Client: My target is the POTRA domain of the cell division protein FtsQ from Caulobacter vibrioides: FRLKTVHIRGASATAQADILKASGLYLDQPTLGMDLADVRDRVQGVGWVKDAKVVRMLPDTVLIAVEER

My starting nanobody is: QVQLQESGGGLVQPGGSLRLSCIASGRTDSILAVGWFRQVPGKERTFVSGIGWRGDSTYYVNSVKGRFTISRDRAKNTVYLQMNSLKPEDTAVYYCAAAEDGGLFSYWGQGTQVTVSS

Predicted complex (target, then binder):
């Protein structure tokens, strides 16, 4: 199982780029061994992000849901 | 297509410093961000630090904040990772990676070994 897609909810299209950059997620990253708490912590470090949830959707997708401040 | 080449790895004692370089070539105008990842044998690559290609945004994992600094030289299409106060747990192969517009980190260099040992 390898990462192909990230879906971002709760952010505008331009803001989604900041979340992707902060997430550190890479193409073909193994999805079963992914540390979702670490991803969430990086996304929450973006200044305008109040809260984040990160969900693994096997086999190849991660959902990132954010709440803006 | 983007090509990346790392350099600057080596053997250093705990508390020492190294500066890694990542030279980007090819279609560099499509790059949104460059990141450094590291990998120890038997484990997946983990994110270390990233920098926006067109802005000033920088990101660090907590374990390296205050010790590592990412920067870039736009004229040379080069990203640097200044690594100070190195610890044995920083030992890894370090990879430079690039993310294009709307995408995940998907272009990689060959890796450069960093070893911190007394």
């Amino acid at each position: 199982f390898r990462l192909k897609t990230v879906h971002i909810r709760g952010a505008s299209a331009t803001a989604q780029a900041d979340i992707l950059k902060a997430s550190g997620l890479y193409l073909d990253q193994p999805t079963l061994g992914m540390d979702l708490a670490d991803v969430r912590d990086r996304v929450q470090g973006v200044g305008w992000v109040k809260d984040a949830k990160v969900v693994r959707m096997l086999p190849d997708t991660v959902l990132i849901a954010v709440e803006e401040r | 297509q983007v090509q990346l080449q790392e350099s600057g790895g080596g053997l250093v004692q705990p508390g020492g410093s190294l500066r890694l370089s990542c030279i980007a070539s090819g279609r560099t105008d499509s790059i949104l961000a460059v990141g450094w990842f590291r990998q120890v044998p038997g484990k997946e690559r983990t994110f270390v630090s990233g920098i926006g290609w067109r802005g000033d945004s920088t990101y660090y994992v907590n374990s390296v904040k205050g010790r590592f600094t990412i920067s870039r030289d736009r004229a040379k299409n080069t990203v640097y990772l200044q690594m100070n106060s190195l610890k044995p747990e920083d030992t890894a192969v370090y990879y430079c990676a690039a993310a294009e517009d709307g995408g995940l980190f998907s272009y990689w260099g060959q890796g450069t070994q960093v070893t911190v040992s007394s």

Where does it sit?

Consultant: The structures and binding changes here are all computed, with none confirmed by measurement. Numbering is sequential along each chain, not by an antibody scheme.

The site spans a target helix carrying Leu20 and Lys21 and the loop from Gly24 to Leu27. In the binder's CDR3, Leu104 lies against target Leu3, Val6, Leu25, Tyr26 and Leu27, while Phe105 forms backbone hydrogen bonds with Leu25 and Leu27. Framework residues Phe37, Arg45 and Trp108 gather around target Tyr26, and binder Ala33 and Tyr59 meet Lys21. Each variant is compared with the incumbent, the best design so far.

Client: If G102S is made, does binding suffer?

Consultant: No, it is predicted to hold steady. Gly102 in CDR3 has no consistent target contact, and serine only grazes target Leu20, apparently too lightly to matter. Glycine stays.

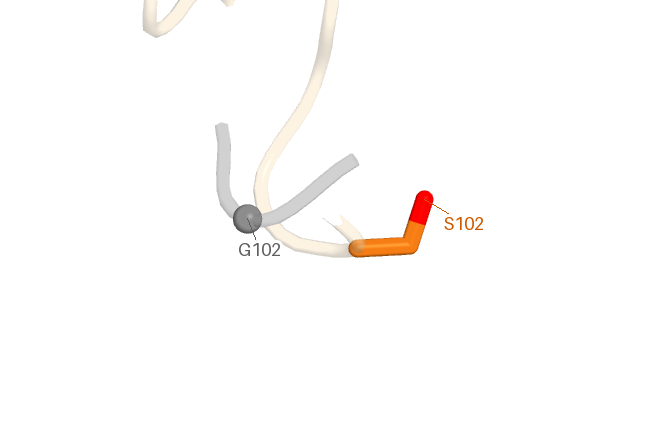
G102S is shown with no target residue near enough to draw; close-ups color the old side chain gray, the new one orange and target residues blue. Only one of the repeated predictions is pictured each time, with dashes for its possible hydrogen bonds; the text follows the consensus of the predictions, so the two can differ.

Client: True or false: the S106D variant outperforms the incumbent.

Consultant: False, it is expected to bind less well. Ser106 in CDR3 rests against target Leu27, whereas the aspartate variant has no reliable pose. A charge may be unwelcome beside that hydrophobic side chain.

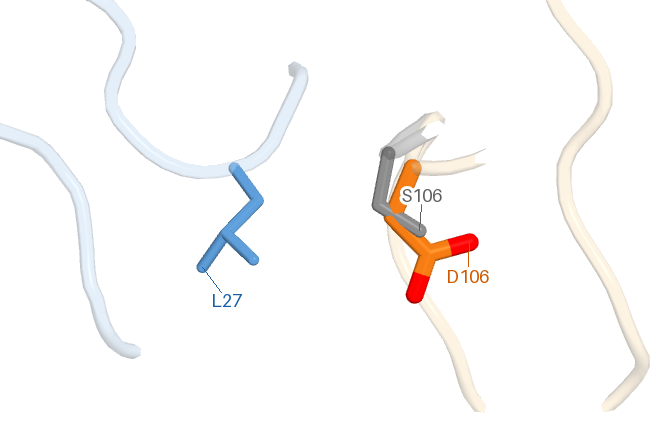
S106D is shown with target Leu27.

Client: True or false: relative to the incumbent, L104Y favors binding.

Consultant: False, predicted binding weakens. Leu104 occupies a largely hydrophobic patch that includes target Leu3, Val6 and Leu25. The tyrosine variant cannot be placed with confidence, so it is only an inference that the longer, hydroxyl-tipped side chain fits poorly.

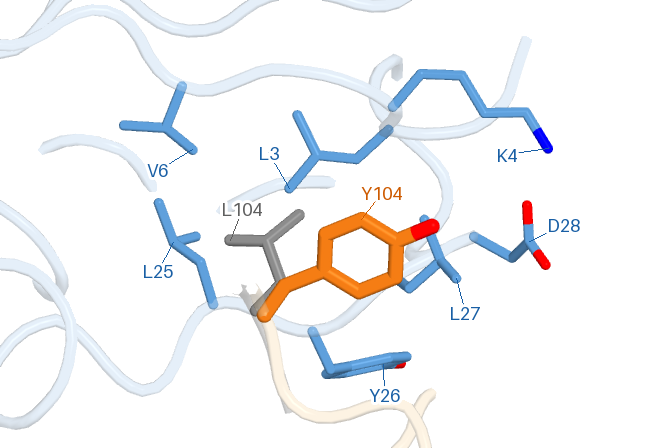
L104Y is laid onto the earlier design's pose, with target residues including Leu3, Val6, Leu25 and Leu27.

Client: Does G52S tighten or loosen the grip?

Consultant: Likely neither, by the predictions. Gly52 in CDR2 just brushes target Lys21, and serine makes fuller contact with it. That brings no evident benefit, so the starting design remains the incumbent.

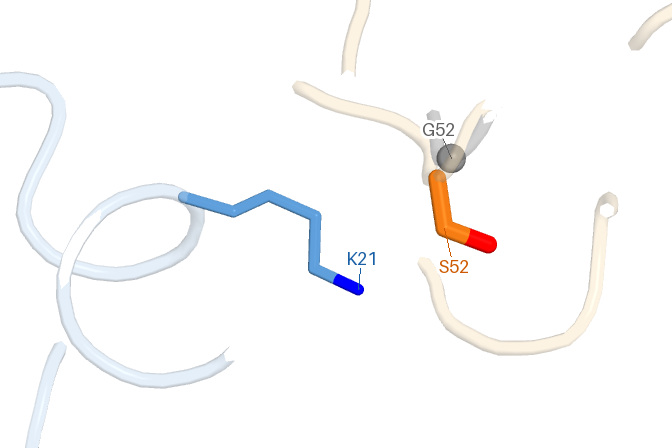
G52S is shown with target Lys21.

Client: After L32S, does the binder attach better than before?

Consultant: Yes, it is predicted to attach better, and this variant becomes the incumbent. Leu32 in CDR1 hardly reaches target Lys21, while Ser32 makes a backbone hydrogen bond to it. Binder Leu104 also gains contact with target Leu20. Since the bond uses backbone, the smaller side chain may help by letting the loop settle closer.

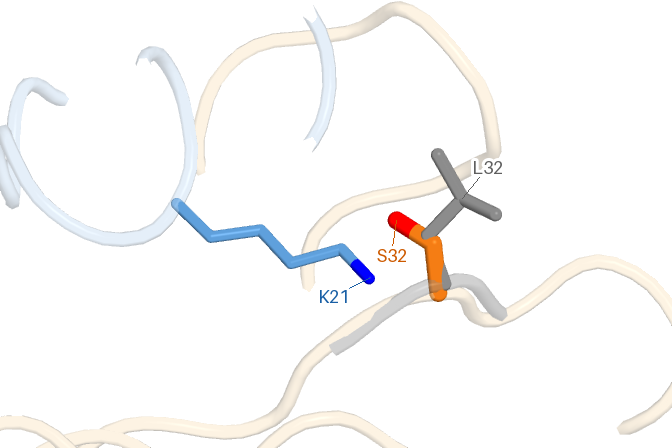
L32S is shown with target Lys21.

Client: Does leaving L104W off the panel mean missing a better binder?

Consultant: No, predicted binding declines sharply. Leucine now touches target Leu20 along with the rest of its patch, and tryptophan yields no dependable pose. Its double ring is plausibly the wrong size and shape for that space.

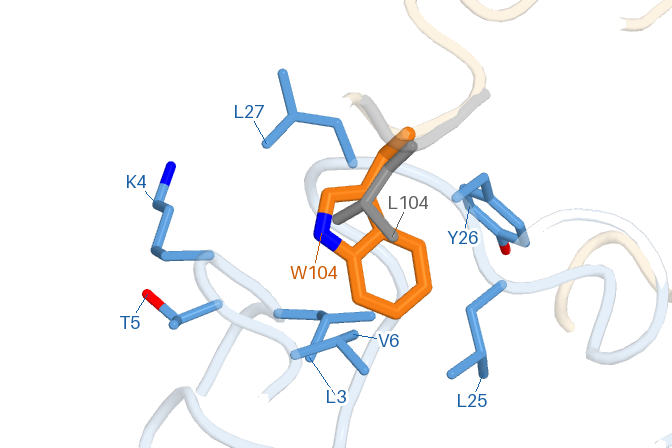
L104W is laid onto the earlier design's pose, with target residues including Leu3, Val6, Leu25 and Leu27.

Client: If F105T is made, does binding suffer?

Consultant: Yes, it is expected to suffer badly. Phe105 lies against target Gly24 and Tyr26 while its backbone pairs with the target loop. With threonine, no convincing pose emerges. Threonine could in principle make the same backbone bonds, which suggests that a large side chain is needed to support them.

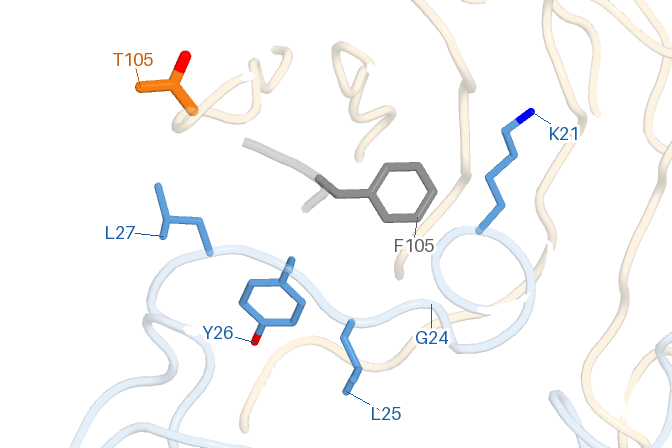
F105T is laid onto the earlier design's pose, with target Lys21 and Gly24 through Leu27.

Client: True or false: the L104S variant outperforms the incumbent.

Consultant: False, its computed binding is far weaker. Its placement is uncertain, but small, polar serine probably cannot cover the hydrophobic surface that leucine covers around target Leu20, Leu25 and Leu27. Excess bulk is therefore not the only way to lose here.

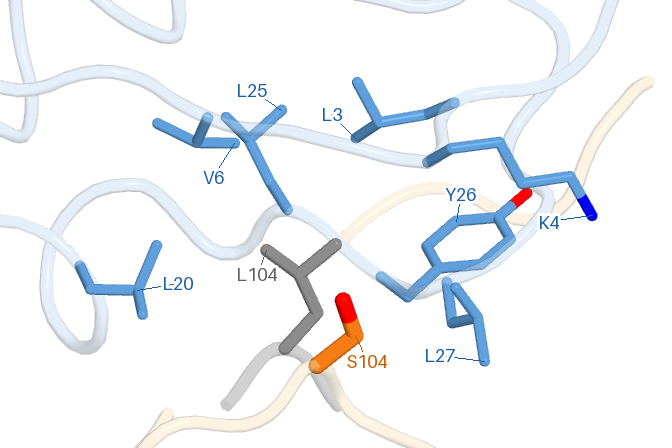
L104S is laid onto the earlier design's pose, with target residues including Val6, Leu20, Leu25 and Leu27.

Client: True or false: relative to the incumbent, F105W favors binding.

Consultant: True, predicted binding improves, and the edit joins L32S in the incumbent. Tryptophan keeps phenylalanine's contacts with target Gly24 and Tyr26, reaches Lys21, and hydrogen bonds to that residue's backbone. Its ring NH is a donor that phenylalanine lacks, which may explain the gain.

Binder Tyr59 also picks up target Asp18. The backbone bond to target Leu27 persists, but the one to Leu25 drops out, as does binder Ser32's bond to Lys21.

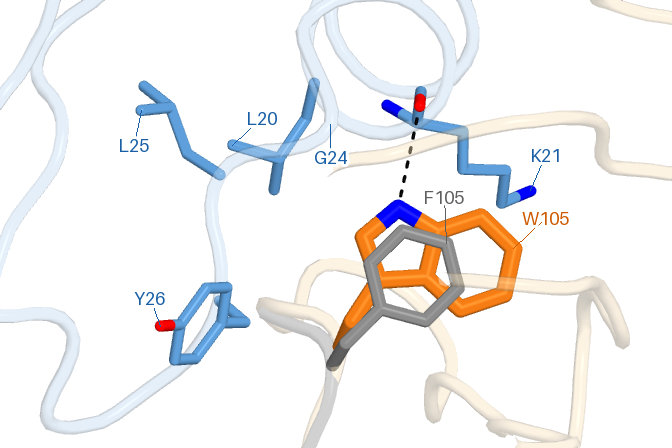
F105W is shown with target Leu20, Lys21, Gly24, Leu25 and Tyr26.

Client: Does S32K tighten or loosen the grip?

Consultant: It loosens the predicted grip a great deal. Serine by now only skims target Lys21, and so does lysine, so the contacts do not explain the loss. Repulsion between the lysines is possible, and a preference for a small residue would also fit serine's advantage over leucine.

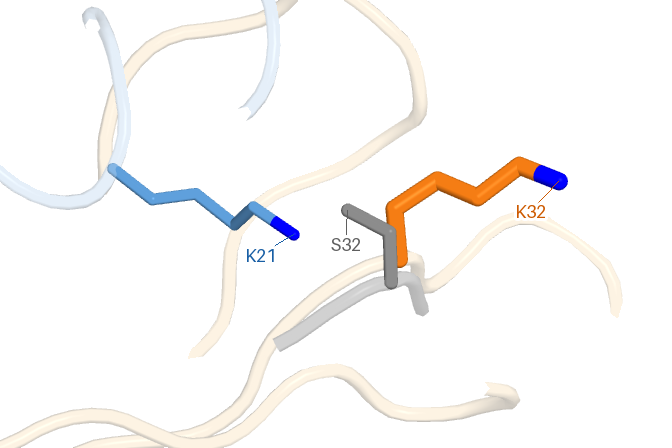
S32K is shown with target Lys21.

Client: After D101E, does the binder attach better?

Consultant: No, it is expected to attach about as before. Neither acid holds a lasting target contact from this CDR3 position, and the edit keeps the charge while adding only a methylene. Asp101 stays.

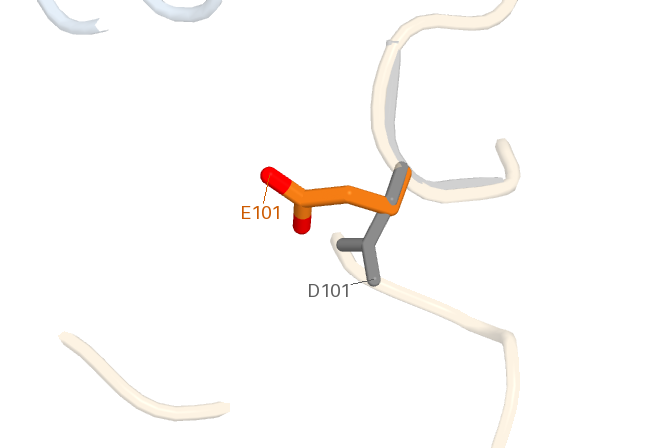
D101E is shown with no target residue near enough to draw.

Client: Does leaving E100D off the panel mean missing a better binder?

Consultant: Yes, it is predicted to bind better, and it is carried into the incumbent. Neither Glu100 nor Asp100 steadily touches the target, but their CDR3 neighbors change. Binder Gly103 gains a backbone-to-backbone hydrogen bond with target Lys21, and Trp105 regains its backbone bond with Leu25 and now rests against it too.

Meanwhile, binder Tyr59 loses target Asp18, and Leu104 loses Leu3 and Val6. The shorter acid may favor a loop shape that pairs better with the target backbone.

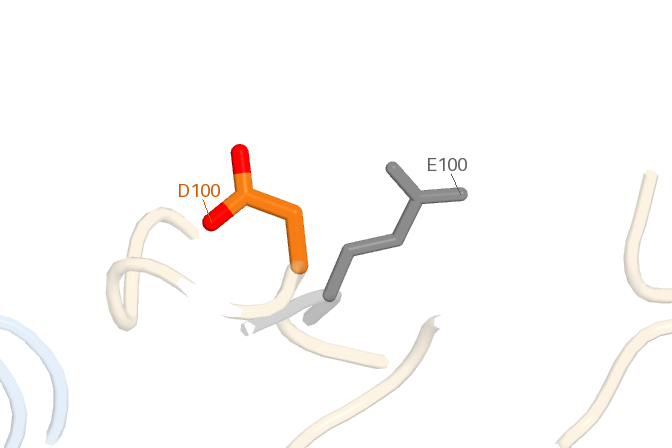
E100D is shown with no target residue near enough to draw.

Client: If W105F is made now, does binding suffer?

Consultant: Yes, predicted binding falls steeply. Phenylalanine retains target Gly24 and Tyr26 and the backbone bonds to Leu25 and Leu27. It gives up the hydrogen bond to Lys21 and the packing against Lys21 and Leu25, and binder Gly103 loses its bond to Lys21 as well. Tryptophan seems to help tie CDR3 to the target helix.

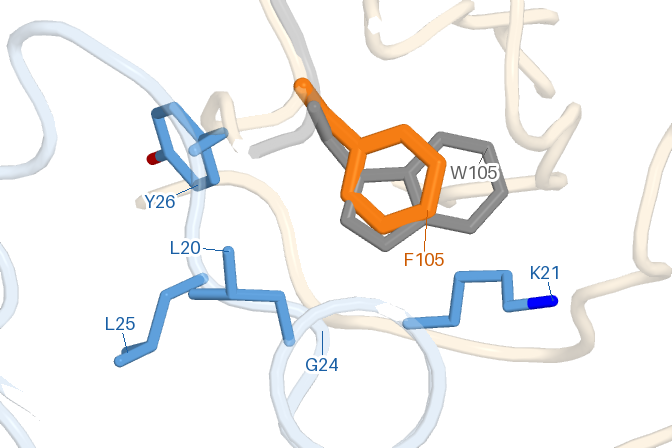
W105F is shown with target Leu20, Lys21, Gly24, Leu25 and Tyr26.

Client: True or false: the W105M variant outperforms the incumbent.

Consultant: False, it is expected to bind far less well. Trp105 bridges target Lys21 and the adjoining loop, while methionine gives no trustworthy pose. Methionine has neither a flat ring nor a side-chain donor, so hydrophobicity alone appears insufficient.

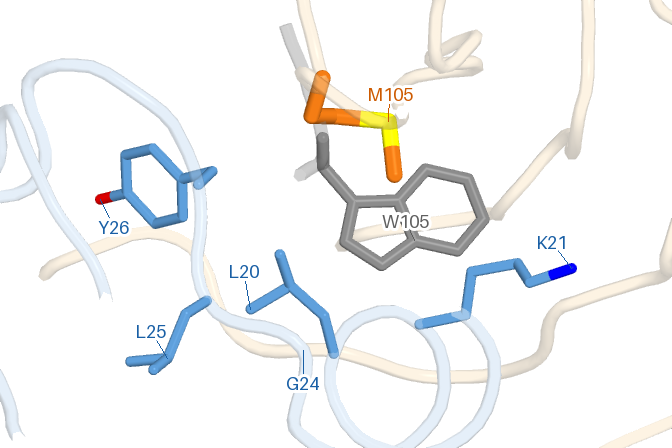
W105M is laid onto the earlier design's pose, with target Leu20, Lys21, Gly24, Leu25 and Tyr26.

Client: True or false: relative to the present incumbent, L104Y favors binding.

Consultant: False, it is predicted to disfavor binding strongly. Leu104 now sits against target Leu20, Leu25, Tyr26 and Leu27, and tyrosine again leaves the pose unresolved. The edits carried forward do not seem to have made the patch any more receptive to it.

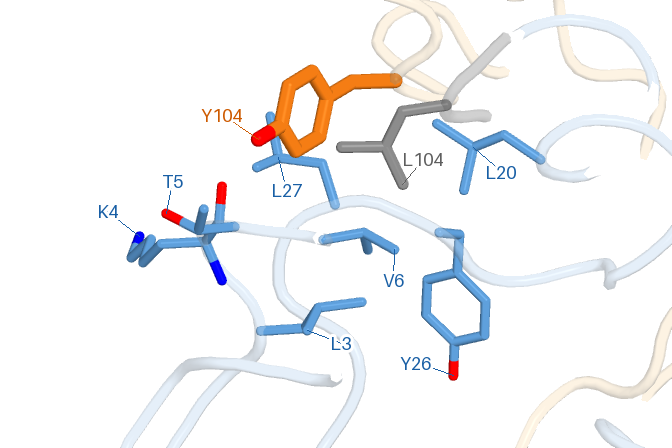
L104Y is laid onto the earlier design's pose, with target residues including Val6, Leu20, Tyr26 and Leu27.

Client: Does L104F tighten or loosen the grip?

Consultant: It loosens the modelled grip greatly. Yet phenylalanine keeps all of leucine's partners and adds target Leu3, Lys4 and Val6, so the contacts do not account for the result. The ring may fit only at the cost of strain. Touching more of the target need not mean fitting it better.

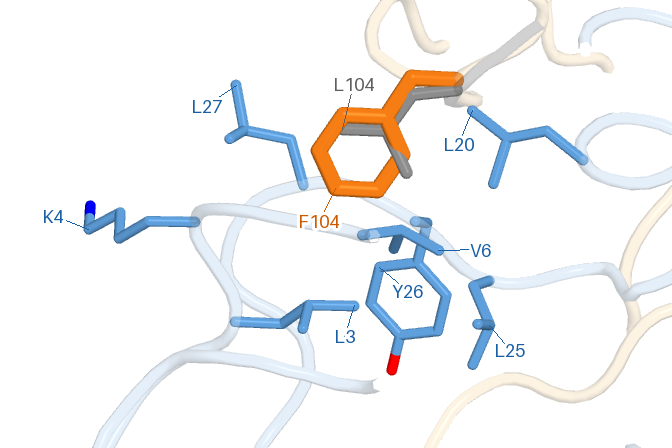
L104F is shown with target Leu3, Lys4, Val6, Leu20 and Leu25 through Leu27.

Client: After L104I, does the binder attach better?

Consultant: No, it is predicted to attach much less well. Isoleucine keeps target Leu20, Tyr26 and Leu27 but loses Leu25. It matches leucine in size and branches nearer the backbone, which suggests that this patch selects for shape.

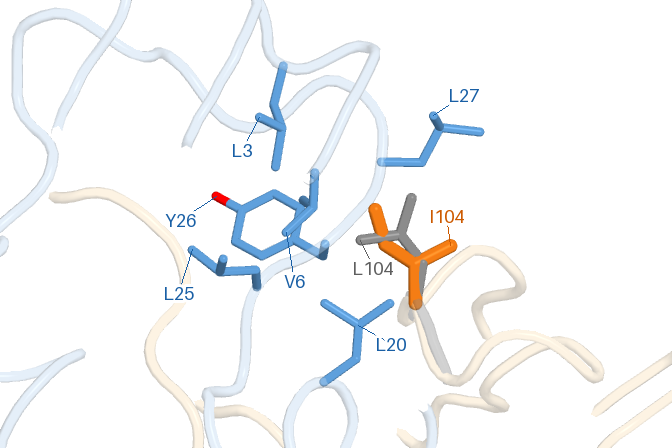
L104I is shown with target Leu3, Val6, Leu20 and Leu25 through Leu27.

Client: Which design is best overall?

Consultant: L32S+E100D+F105W, which has a confidently modelled interface and is predicted to bind far better than the start. Its sequence is: QVQLQESGGGLVQPGGSLRLSCIASGRTDSISAVGWFRQVPGKERTFVSGIGWRGDSTYYVNSVKGRFTISRDRAKNTVYLQMNSLKPEDTAVYYCAAADDGGLWSYWGQGTQVTVSS

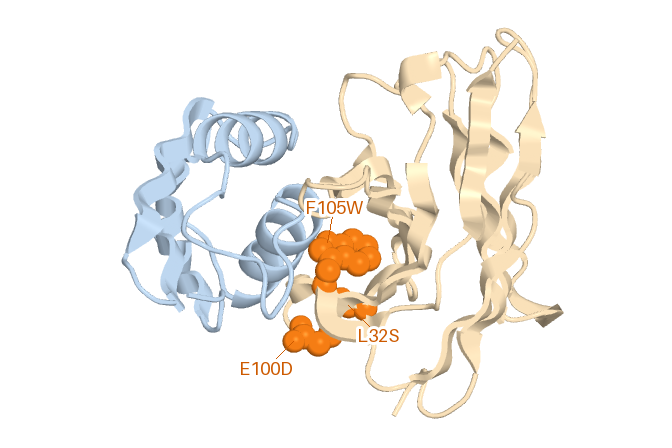
The final complex is shown with the target pale blue, the binder pale orange and the side chains changed by L32S+E100D+F105W as orange spheres.

Client: What does this target want from a binder?

Consultant: The predictions favor a CDR3 that pairs with the target's backbone, Gly103 with Lys21 and Trp105 with Leu25 and Leu27. At binder position 104 they favor leucine, against the hydrophobic patch of target Leu20, Leu25 and Leu27. At 105 they favor tryptophan, whose ring can cover the target loop while donating a hydrogen bond to the backbone of Lys21.

Around that core, binder Phe37, Arg45 and Trp108 meet target Tyr26, Phe47 meets Gly24 and Arg42, and Ala33 and Tyr59 meet Lys21, though no variant tests these positions. Small serine at binder position 32 and the shorter acid at 100 are favored, probably for indirect reasons, while modest edits at 52, 101 and 102 make little difference.

The predictions argue against aromatic rings, serine or isoleucine at 104, against trading Trp105 for a smaller side chain, and against lysine at 32 or aspartate at 106.